# Shaping a nanobody against an actinomycete transcriptional regulator

A proline, the second of two in a row, sat in a loop at this site on an Actinomycetes transcriptional regulator. Around it lay hydrophobic strand residues and a mix of charged side chains. The binder was a 114-residue nanobody.

Target sequence, possibly a single domain: MSITFQPSDLFEGELDKSLLGPPLADVIGKEIPTRMAIPFTSDDSRILSGVWEADPGLSRWEFLERGEAIHVLEGRMVVTEDGGEPVSVEAGTSAIFPIGWQGTWEIHERIRKFFVIFTR

Starting nanobody: QVQLQESGGGLVQAGGSLRLSCAASGSDFSFEGMGWYRQAPGKQREFVAISAGTRNYYAGSVKGRFTISRDNAKNTVYLQMNSLEPEDTAVYYCNVHRLLRDYWGQGTQVTVSA

A model of the two together, with the target as the first chain:
Amino acid sequence: MSITFQPSDLFEGELDKSLLGPPLADVIGKEIPTRMAIPFTSDDSRILSGVWEADPGLSRWEFLERGEAIHVLEGRMVVTEDGGEPVSVEAGTSAIFPIGWQGTWEIHERIRKFFVIFTR
Amino acid sequence: QVQLQESGGGLVQAGGSLRLSCAASGSDFSFEGMGWYRQAPGKQREFVAISAGTRNYYAGSVKGRFTISRDNAKNTVYLQMNSLEPEDTAVYYCNVHRLLRDYWGQGTQVTVSA
């Protein structure tokens, strides 16, 4: 059976509010409020999918045990892998952070994204 | 089912040291974060320390006195607590994190006498 959801319905519903921080990511400078809903978790708990929203700010991400695929619905950020070049990510962009990716996310305009988080 | 076994709590005089351990079992998954929170009587649970990614993070009140470490082969996290003060008296809870889920231990009592 397929699992379907509309991101707009999830964002208008009840969201899990938090502050970005370890172990998900490490914030550099001011706090970054987040909001999230996860309508899908696989039976083996190796795949999660849903929507995530975050305010502007700078954070460090270390995908050592997980990876993430995203599609950005709103907003704009720059992601920079350690030792690499900045990559612009904005509404309409898909990005994949494979297991092993380490770098920074710099959110310039409030991000809303669809995501899939996976682990080995 | 993830199971957390805490040990190492107890009674110690001010200035003393304790080492807490927490072993996670019931799964062969690695954890993204392993750490410690504490709750003193009449207070809210507060962050103490977490080992996540390549870094360790500490609450300001314990920085320099407490050291977190982990042994990933054993899925075990340790908290070395030095220069203990009466204000460190609390139930210490092991916390492990994987894929946006937190798992909590039952807690171990740490009591620091003047």
């Amino acid at each position: 059976m397929s699992i379907t959801f509309q991101p707009s319905d999830l964002f208008e519903g009840e969201l899990d509010k938090s502050l970005l921080g370890p172990p998900l990511a490490d914030v550099i400078g001011k706090e970054i409020p987040t909001r999230m809903a996860i309508p899908f978790t696989s039976d083996d708990s190796r795949i999660l999918s849903g929507v995530w929203e975050a305010d502007p700010g700078l954070s460090r991400w270390e995908f050592l045990e997980r990876g993430e695929a995203i599609h950005v619905l709103e907003g704009r950020m720059v992601v920079t892998e350690d030792g690499g070049e900045p990559v612009s990510v904005e509404a309409g962009t898909s990005a994949i952070f494979p297991i092993g990716w380490q770098g920074t996310w710099e959110i310039h305009e409030r991000i809303r994204k669809f995501f899939v988080i996976f682990t080995r | 089912q993830v199971q957390l076994q805490e040990s190492g709590g107890g009674l110690v005089q001010a200035g003393g040291s304790l080492r807490l351990s927490c072993a996670a079992s019931g799964s062969d998954f690695s954890f993204e974060g392993m750490g410690w929170y504490r709750q003193a009587p009449g207070k809210q649970r507060e962050f103490v320390a977490i080992s996540a990614g390549t870094r360790n993070y500490y609450a300001g009140s314990v920085k320099g006195r407490f050291t977190i470490s982990r042994d990933n082969a054993k899925n075990t996290v340790y908290l070395q607590m030095n220069s203990l003060e009466p204000e460190d008296t609390a139930v210490y809870y092991c916390n492990v994190h994987r894929l946006l889920r937190d798992y909590w231990g039952q807690g171990t009592q740490v009591t620091v006498s003047a």

Every structure and binding verdict here came from computation, and none was measured. Numbering is sequential along each chain, with no antibody scheme. All mutations were in the binder, and each candidate was compared with the template, the best design up to that point.

## 1. R55K/L99K

In the presence of R55K/L99K, predicted binding fell sharply. In the template, R55 in CDR2 formed a salt bridge with target D26, and L99 in CDR3 lay against target R46, L48 and T119. The candidate could not be placed reliably. Lysine at 99 may have been repelled by the nearby arginine.

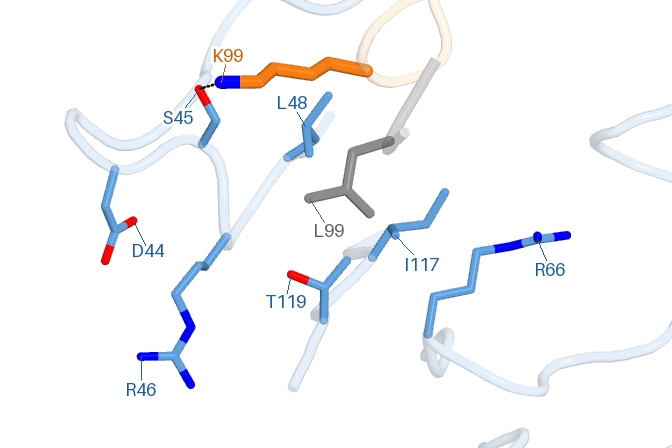
L99K near target R46, L48 and T119, with the old side chain gray, the new one orange and target residues blue. These views use one predicted model apiece and draw its polar contacts as dashes; only those that persist from model to model count as bonds in the text.

## 2. Y57S/L99Y

In terms of binding, Y57S/L99Y was predicted to be far inferior to the template. Y57 in CDR2 had rested on target P22 and hydrogen-bonded to D26. No trustworthy pose emerged, but serine was plausibly too short for that job, and tyrosine too bulky for position 99.

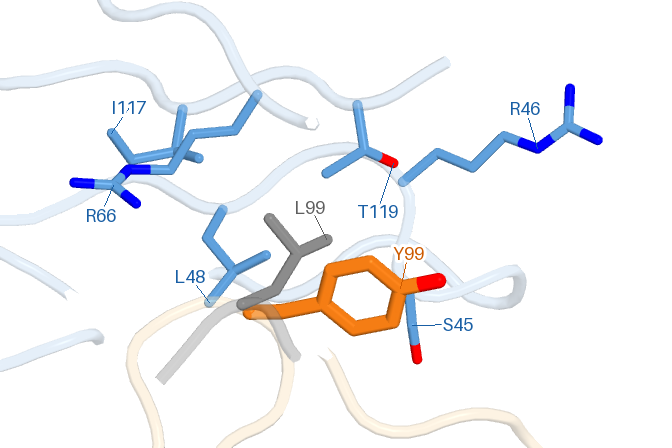
L99Y beside target R46, L48 and T119.

## 3. S30G/H97Y

Carrying S30G/H97Y, the binder was expected to bind better, and it became the template. Glycine in CDR1 gave up most of serine's contact with target E65. In CDR3, Y97 packed on target P23 as histidine had. Its larger ring may have suited the proline better, though neither mutation was tested alone.

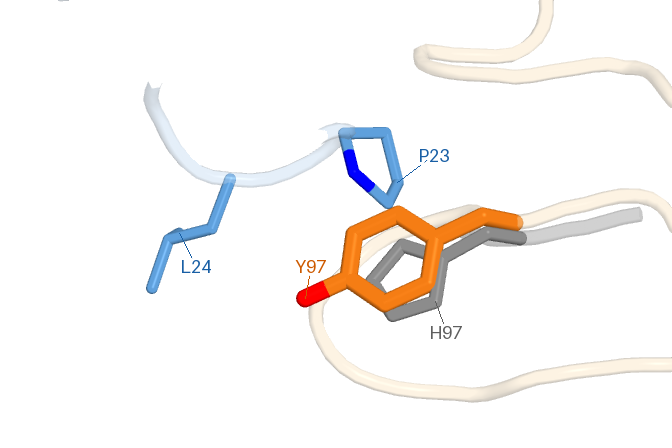
H97Y beside target P23 and L24.

## 4. L99W/R101V

Where L99W/R101V was made, computed affinity plunged. R101 in CDR3 only grazed target S45 in this template, while L99 was seated among target R46, L48 and T119. Tryptophan's bulk was therefore the likelier problem, although there was no dependable pose to check.

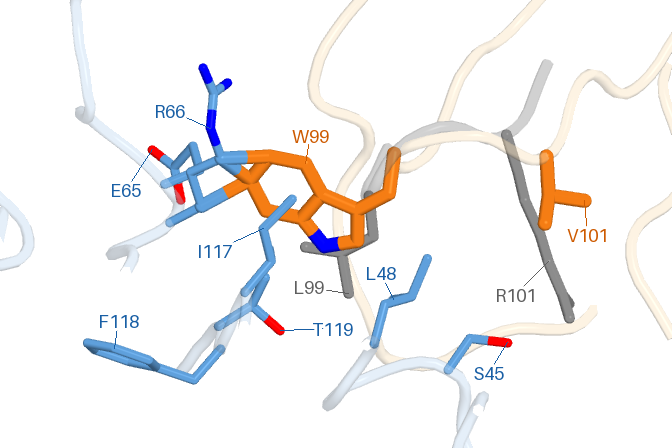
L99W/R101V near target S45, L48 and T119.

## 5. A52Y/L99H

In the A52Y/L99H variant, predicted recognition was much poorer, and the binding mode was uncertain. The binder's small A52 in CDR2 had sat against target P23, perhaps leaving no room for tyrosine. Histidine also put a polar ring where leucine had met target L48.

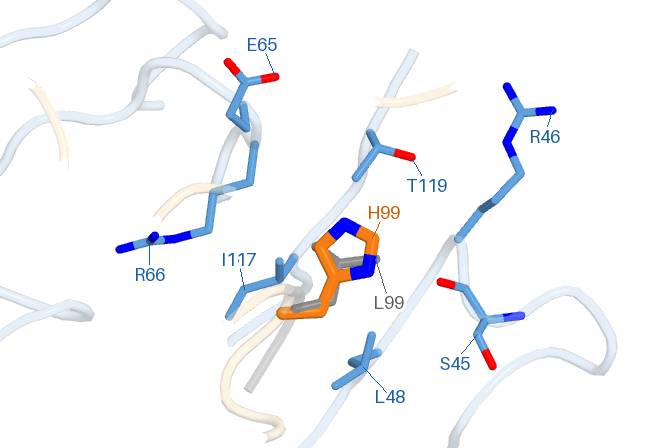
L99H near target R46, L48 and T119, with the variant overlaid on the earlier design's pose.

## 6. F29S/L100F

With F29S/L100F present, modelled binding appeared essentially unaffected, so the template stayed. Position 29 in CDR1 was peripheral with either residue. In CDR3, F100 kept leucine's contacts with target L24, M36, I38, L48 and I117, though not F115. This greasy patch evidently had room for a ring.

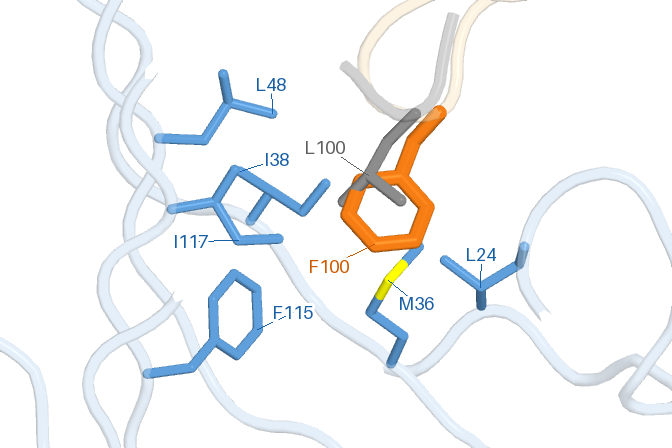
L100F among target L24, M36, I38, L48, F115 and I117.

## 7. F31Y/R98T

For target binding, F31Y/R98T presumably left the binder far behind the template. F31 in CDR1 had only brushed target E65, but R98 in CDR3 had hydrogen-bonded to target T119 and the backbone of S45. Threonine probably lacked the reach, though the pose was too uncertain to tell.

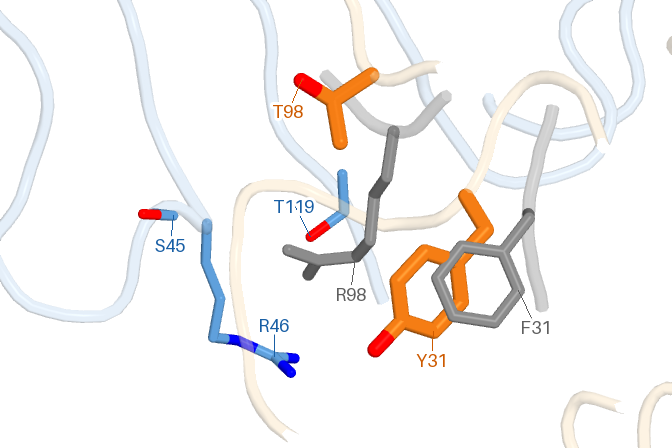
R98T/F31Y, with target S45, R46 and T119.

## 8. D28Y/L100Y

Carrying D28Y/L100Y, the binder was predicted to bind more tightly, and it took over as the template. D28 in CDR1 had made no stable contact, whereas Y28 packed against target S45 and hydrogen-bonded to it. Y100 kept target L24, M36, I38 and I117 but lost L48 and F115. The new CDR1 contact was a plausible source of the gain, although Y100 could have contributed.

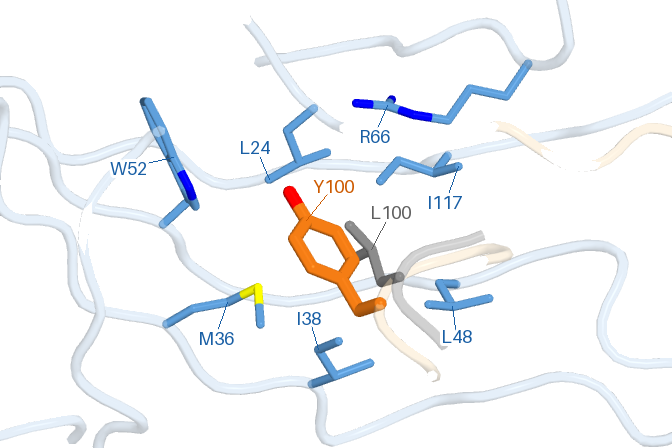
L100Y among target L24, M36, I38 and I117.

## 9. F29T/Y57H

Where F29T/Y57H was introduced, predicted affinity climbed, and both mutations were carried forward. Neither residue at 29 held a steady contact. H57 stayed on target P22 and restored a hydrogen bond to D26 that Y57 had lost in the previous template. CDR1 shifted too: the S27 backbone bonded to target R46, and Y28 moved its hydrogen bond from target S45 to the D44 backbone. Either loop could have supplied the benefit.

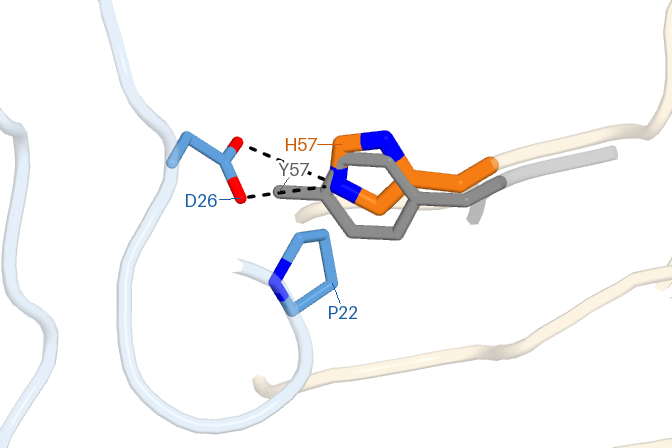
Y57H beside target P22 and D26.

## 10. G33N/L99F

In the G33N/L99F variant, computed recognition was far weaker, with no credible pose. G33 in CDR1 had skimmed target P23, and L99 now lay against target L48, R66 and T119. Phenylalanine kept the hydrophobicity, so shape may have mattered, but asparagine could also have crowded the proline.

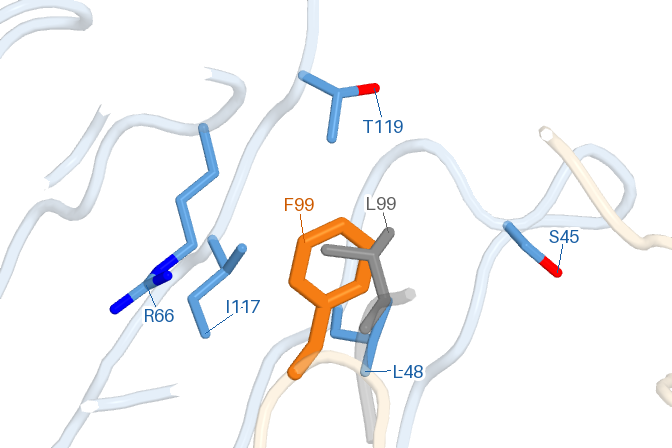
L99F near target L48, R66 and T119.

## 11. T54R/R98E

In the presence of T54R/R98E, predicted binding was greatly diminished, and the complex could not be modelled with confidence. T54 in CDR2 had held target E62 through backbone and side-chain hydrogen bonds. R98 sat near target R46, so reversing its charge might have looked attractive. However, glutamate's side chain could not donate arginine's hydrogen bond to the target S45 backbone.

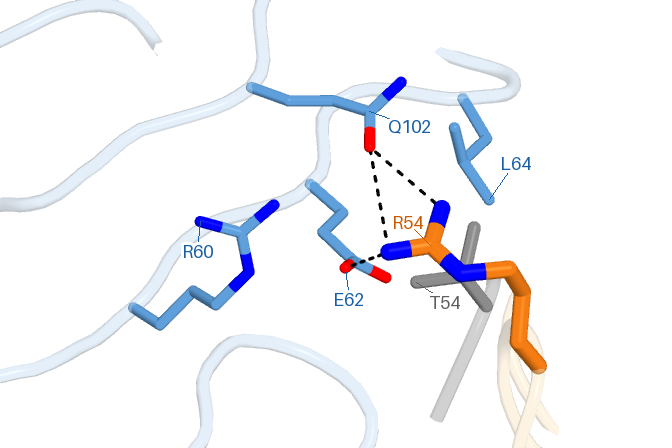
T54R near target R60, E62 and L64.

## 12. R55K/Y100L

In binding terms, R55K/Y100L presumably made the binder inferior to the template. R55 had paired with both target D26 and E62, while lysine kept only D26. L100 gained target L48 and F115 but lost L24, and R98's bond to target T119 disappeared. Either mutation could have been responsible.

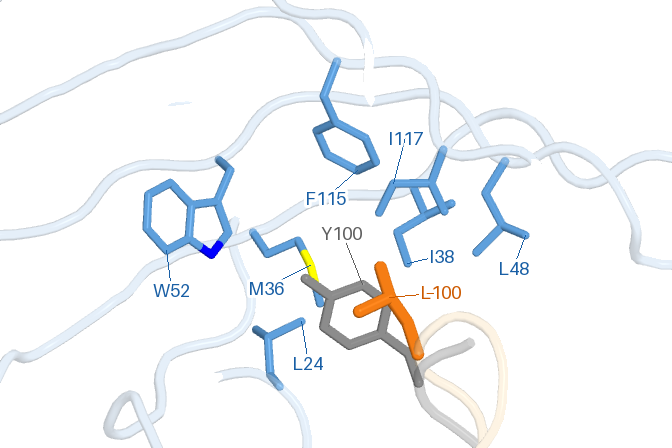
Y100L among target L24, M36, I38, L48, F115 and I117.

## 13. G30S/R55K

Carrying G30S/R55K, the binder was expected to bind less well. S30 gained a hydrogen bond to target E65, but K55 again lost target E62 and now sat near the positive target R60. The repeated loss suggested that arginine's broad guanidinium group spanned the two acids better than lysine's amine.

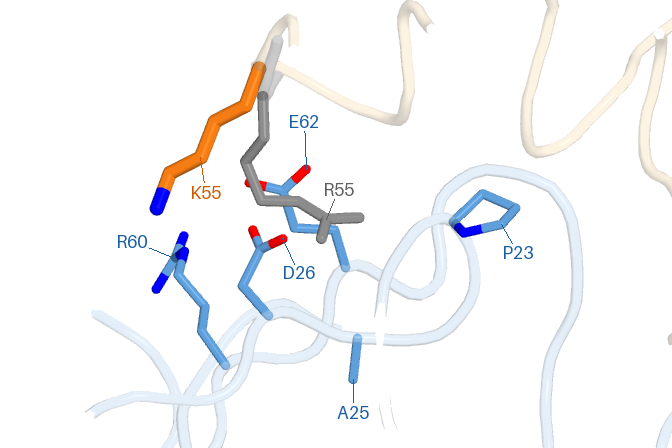
R55K near target D26, R60 and E62.

## 14. Y28I/Y97S

Where Y28I/Y97S was made, modelled affinity dropped steeply. I28 kept no steady hold on target D44 or S45, and S27's bond to target R46 went too. S97 scarcely reached target P23. Both tyrosines had apparently supplied reach that the smaller side chains lacked.

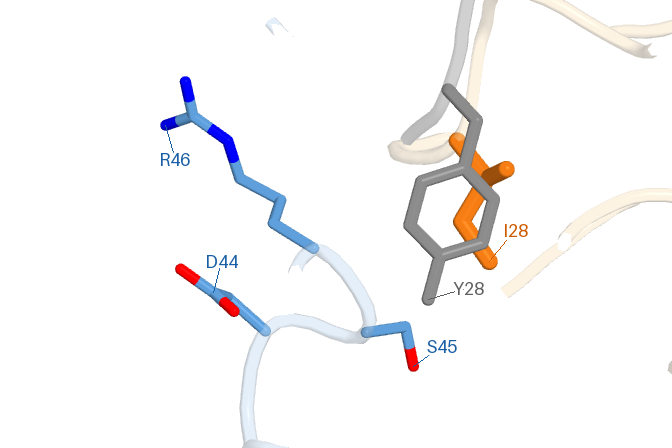
Y28I near target D44, S45 and R46.

## 15. Y28E/Y100I

In the Y28E/Y100I variant, predicted recognition was much worse. E28 hydrogen-bonded to target S45 but lost tyrosine's packing and its bond to the D44 backbone. I100 picked up target L48 while losing L24 and I117, so it probably covered the patch less well. The S27 and R98 bonds to target R46 and T119, respectively, also vanished.

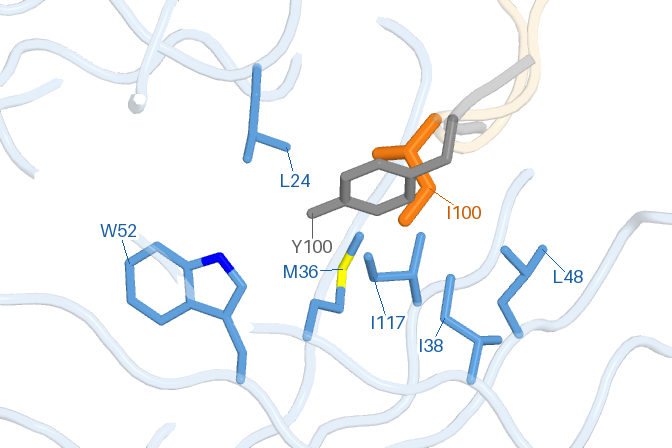
Y100I among target L24, M36, I38, L48 and I117.

## 16. E32D/T54L

With E32D/T54L present, computed binding appeared diminished. D32 in CDR1 kept the salt bridge to target R66 but no longer packed against it. L54 retained the backbone bond to target E62 and reached L64, yet had no hydroxyl for the side-chain bond. R55 also packed less against its acidic partners. The added hydrophobic contact apparently did not cover these losses.

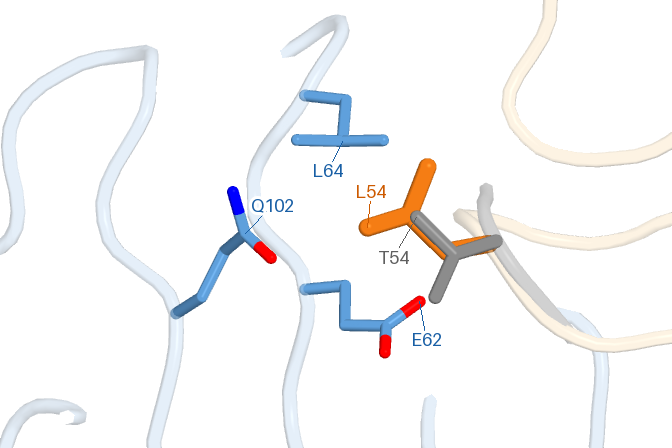
T54L beside target E62 and L64.

## 17. G53Y/L99F

As a binder, the G53Y/L99F candidate was predicted to be far inferior to the template. Y53 in CDR2 reached target E65, and F99 added target R46 and I117 to leucine's contacts. Meanwhile, hydrogen bonds from S27, Y28 and the T54 backbone were lost. The extra bulk may have pushed those loops out of register.

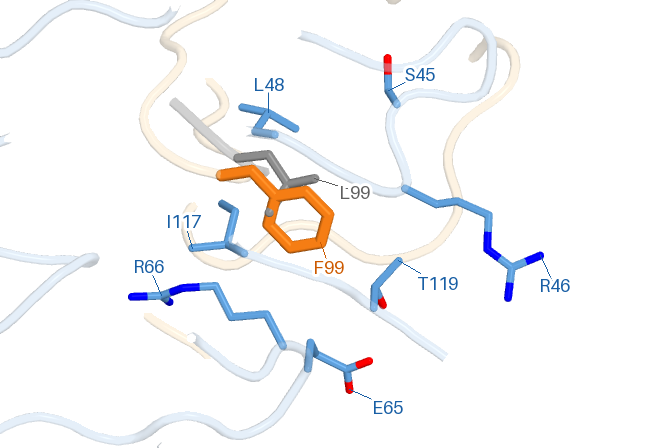
L99F among target R46, L48, R66, I117 and T119.

## 18. F31K/R98Q

Carrying F31K/R98Q, the binder was expected to bind far more weakly, and no reliable pose was found. Lysine near target E65 offered a possible charge pair, but no benefit showed. Glutamine could donate hydrogen bonds, yet was perhaps too short to link target S45 and T119 as R98 had.

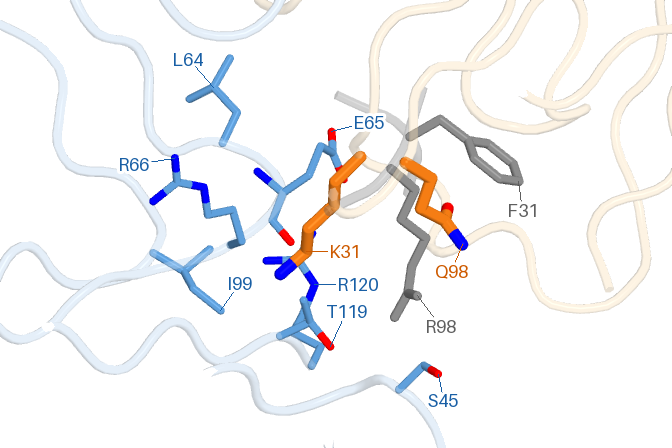
R98Q/F31K near target S45, E65 and T119, with the variant overlaid on the earlier design's pose.

## 19. S27W/R98Y

Where S27W/R98Y was introduced, predicted affinity fell a long way. W27 only brushed target D44 and S45, losing the backbone bond to R46, and Y28 let go of target D44. Y98 kept the bond to the target S45 backbone but merely packed on T119. Both mutations thus appeared to cost hydrogen bonds.

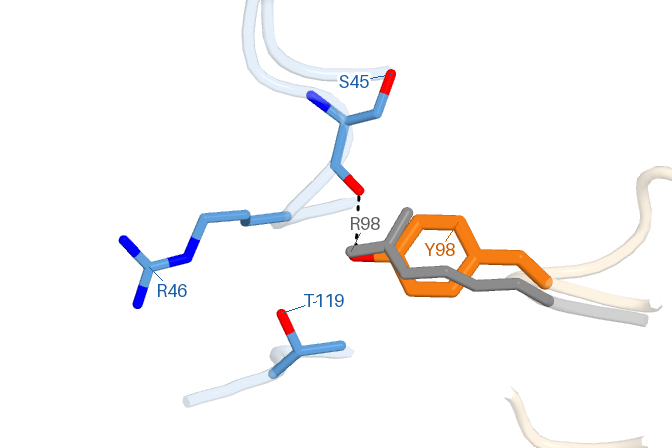
R98Y beside target S45, R46 and T119.

## What the target wanted

Candidate 9 was the best overall, carrying D28Y/F29T/S30G/Y57H/H97Y/L100Y. It had a confidently modelled interface and was predicted to bind far better than the starting nanobody.

Final sequence: QVQLQESGGGLVQAGGSLRLSCAASGSYTGFEGMGWYRQAPGKQREFVAISAGTRNHYAGSVKGRFTISRDNAKNTVYLQMNSLEPEDTAVYYCNVYRLYRDYWGQGTQVTVSA

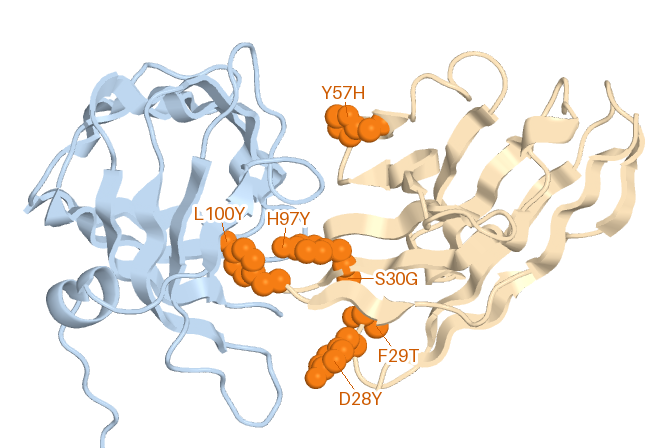
The final complex, with the target pale blue, the binder pale orange and side chains that differ from the start as orange spheres.

Mutations always came in pairs, so individual preferences remained inferences. In CDR3, the predictions favored tyrosine at 97 against target P23, arginine at 98 linking target S45 and T119, and leucine at 99 against target L48. Position 100 needed a sizeable hydrophobic surface for target L24, M36, I38 and I117. Tyrosine served best there, with leucine and phenylalanine also workable.

In CDR2, they favored a small residue at 52 beside target P23, threonine at 54 for E62, arginine at 55 between D26 and E62, and histidine at 57 for P22 and D26. In CDR1, they favored S27 and Y28 along the target's D44–R46 loop, and glutamate at 32 against target R66. Position 29 tolerated small polar residues.

The clearest things to avoid were rings or lysine at 99 and the replacement of R98, since every such candidate was predicted to bind far worse. Lysine at 55 was also disfavored, and extra packing was a poor trade when the surrounding hydrogen bonds were lost.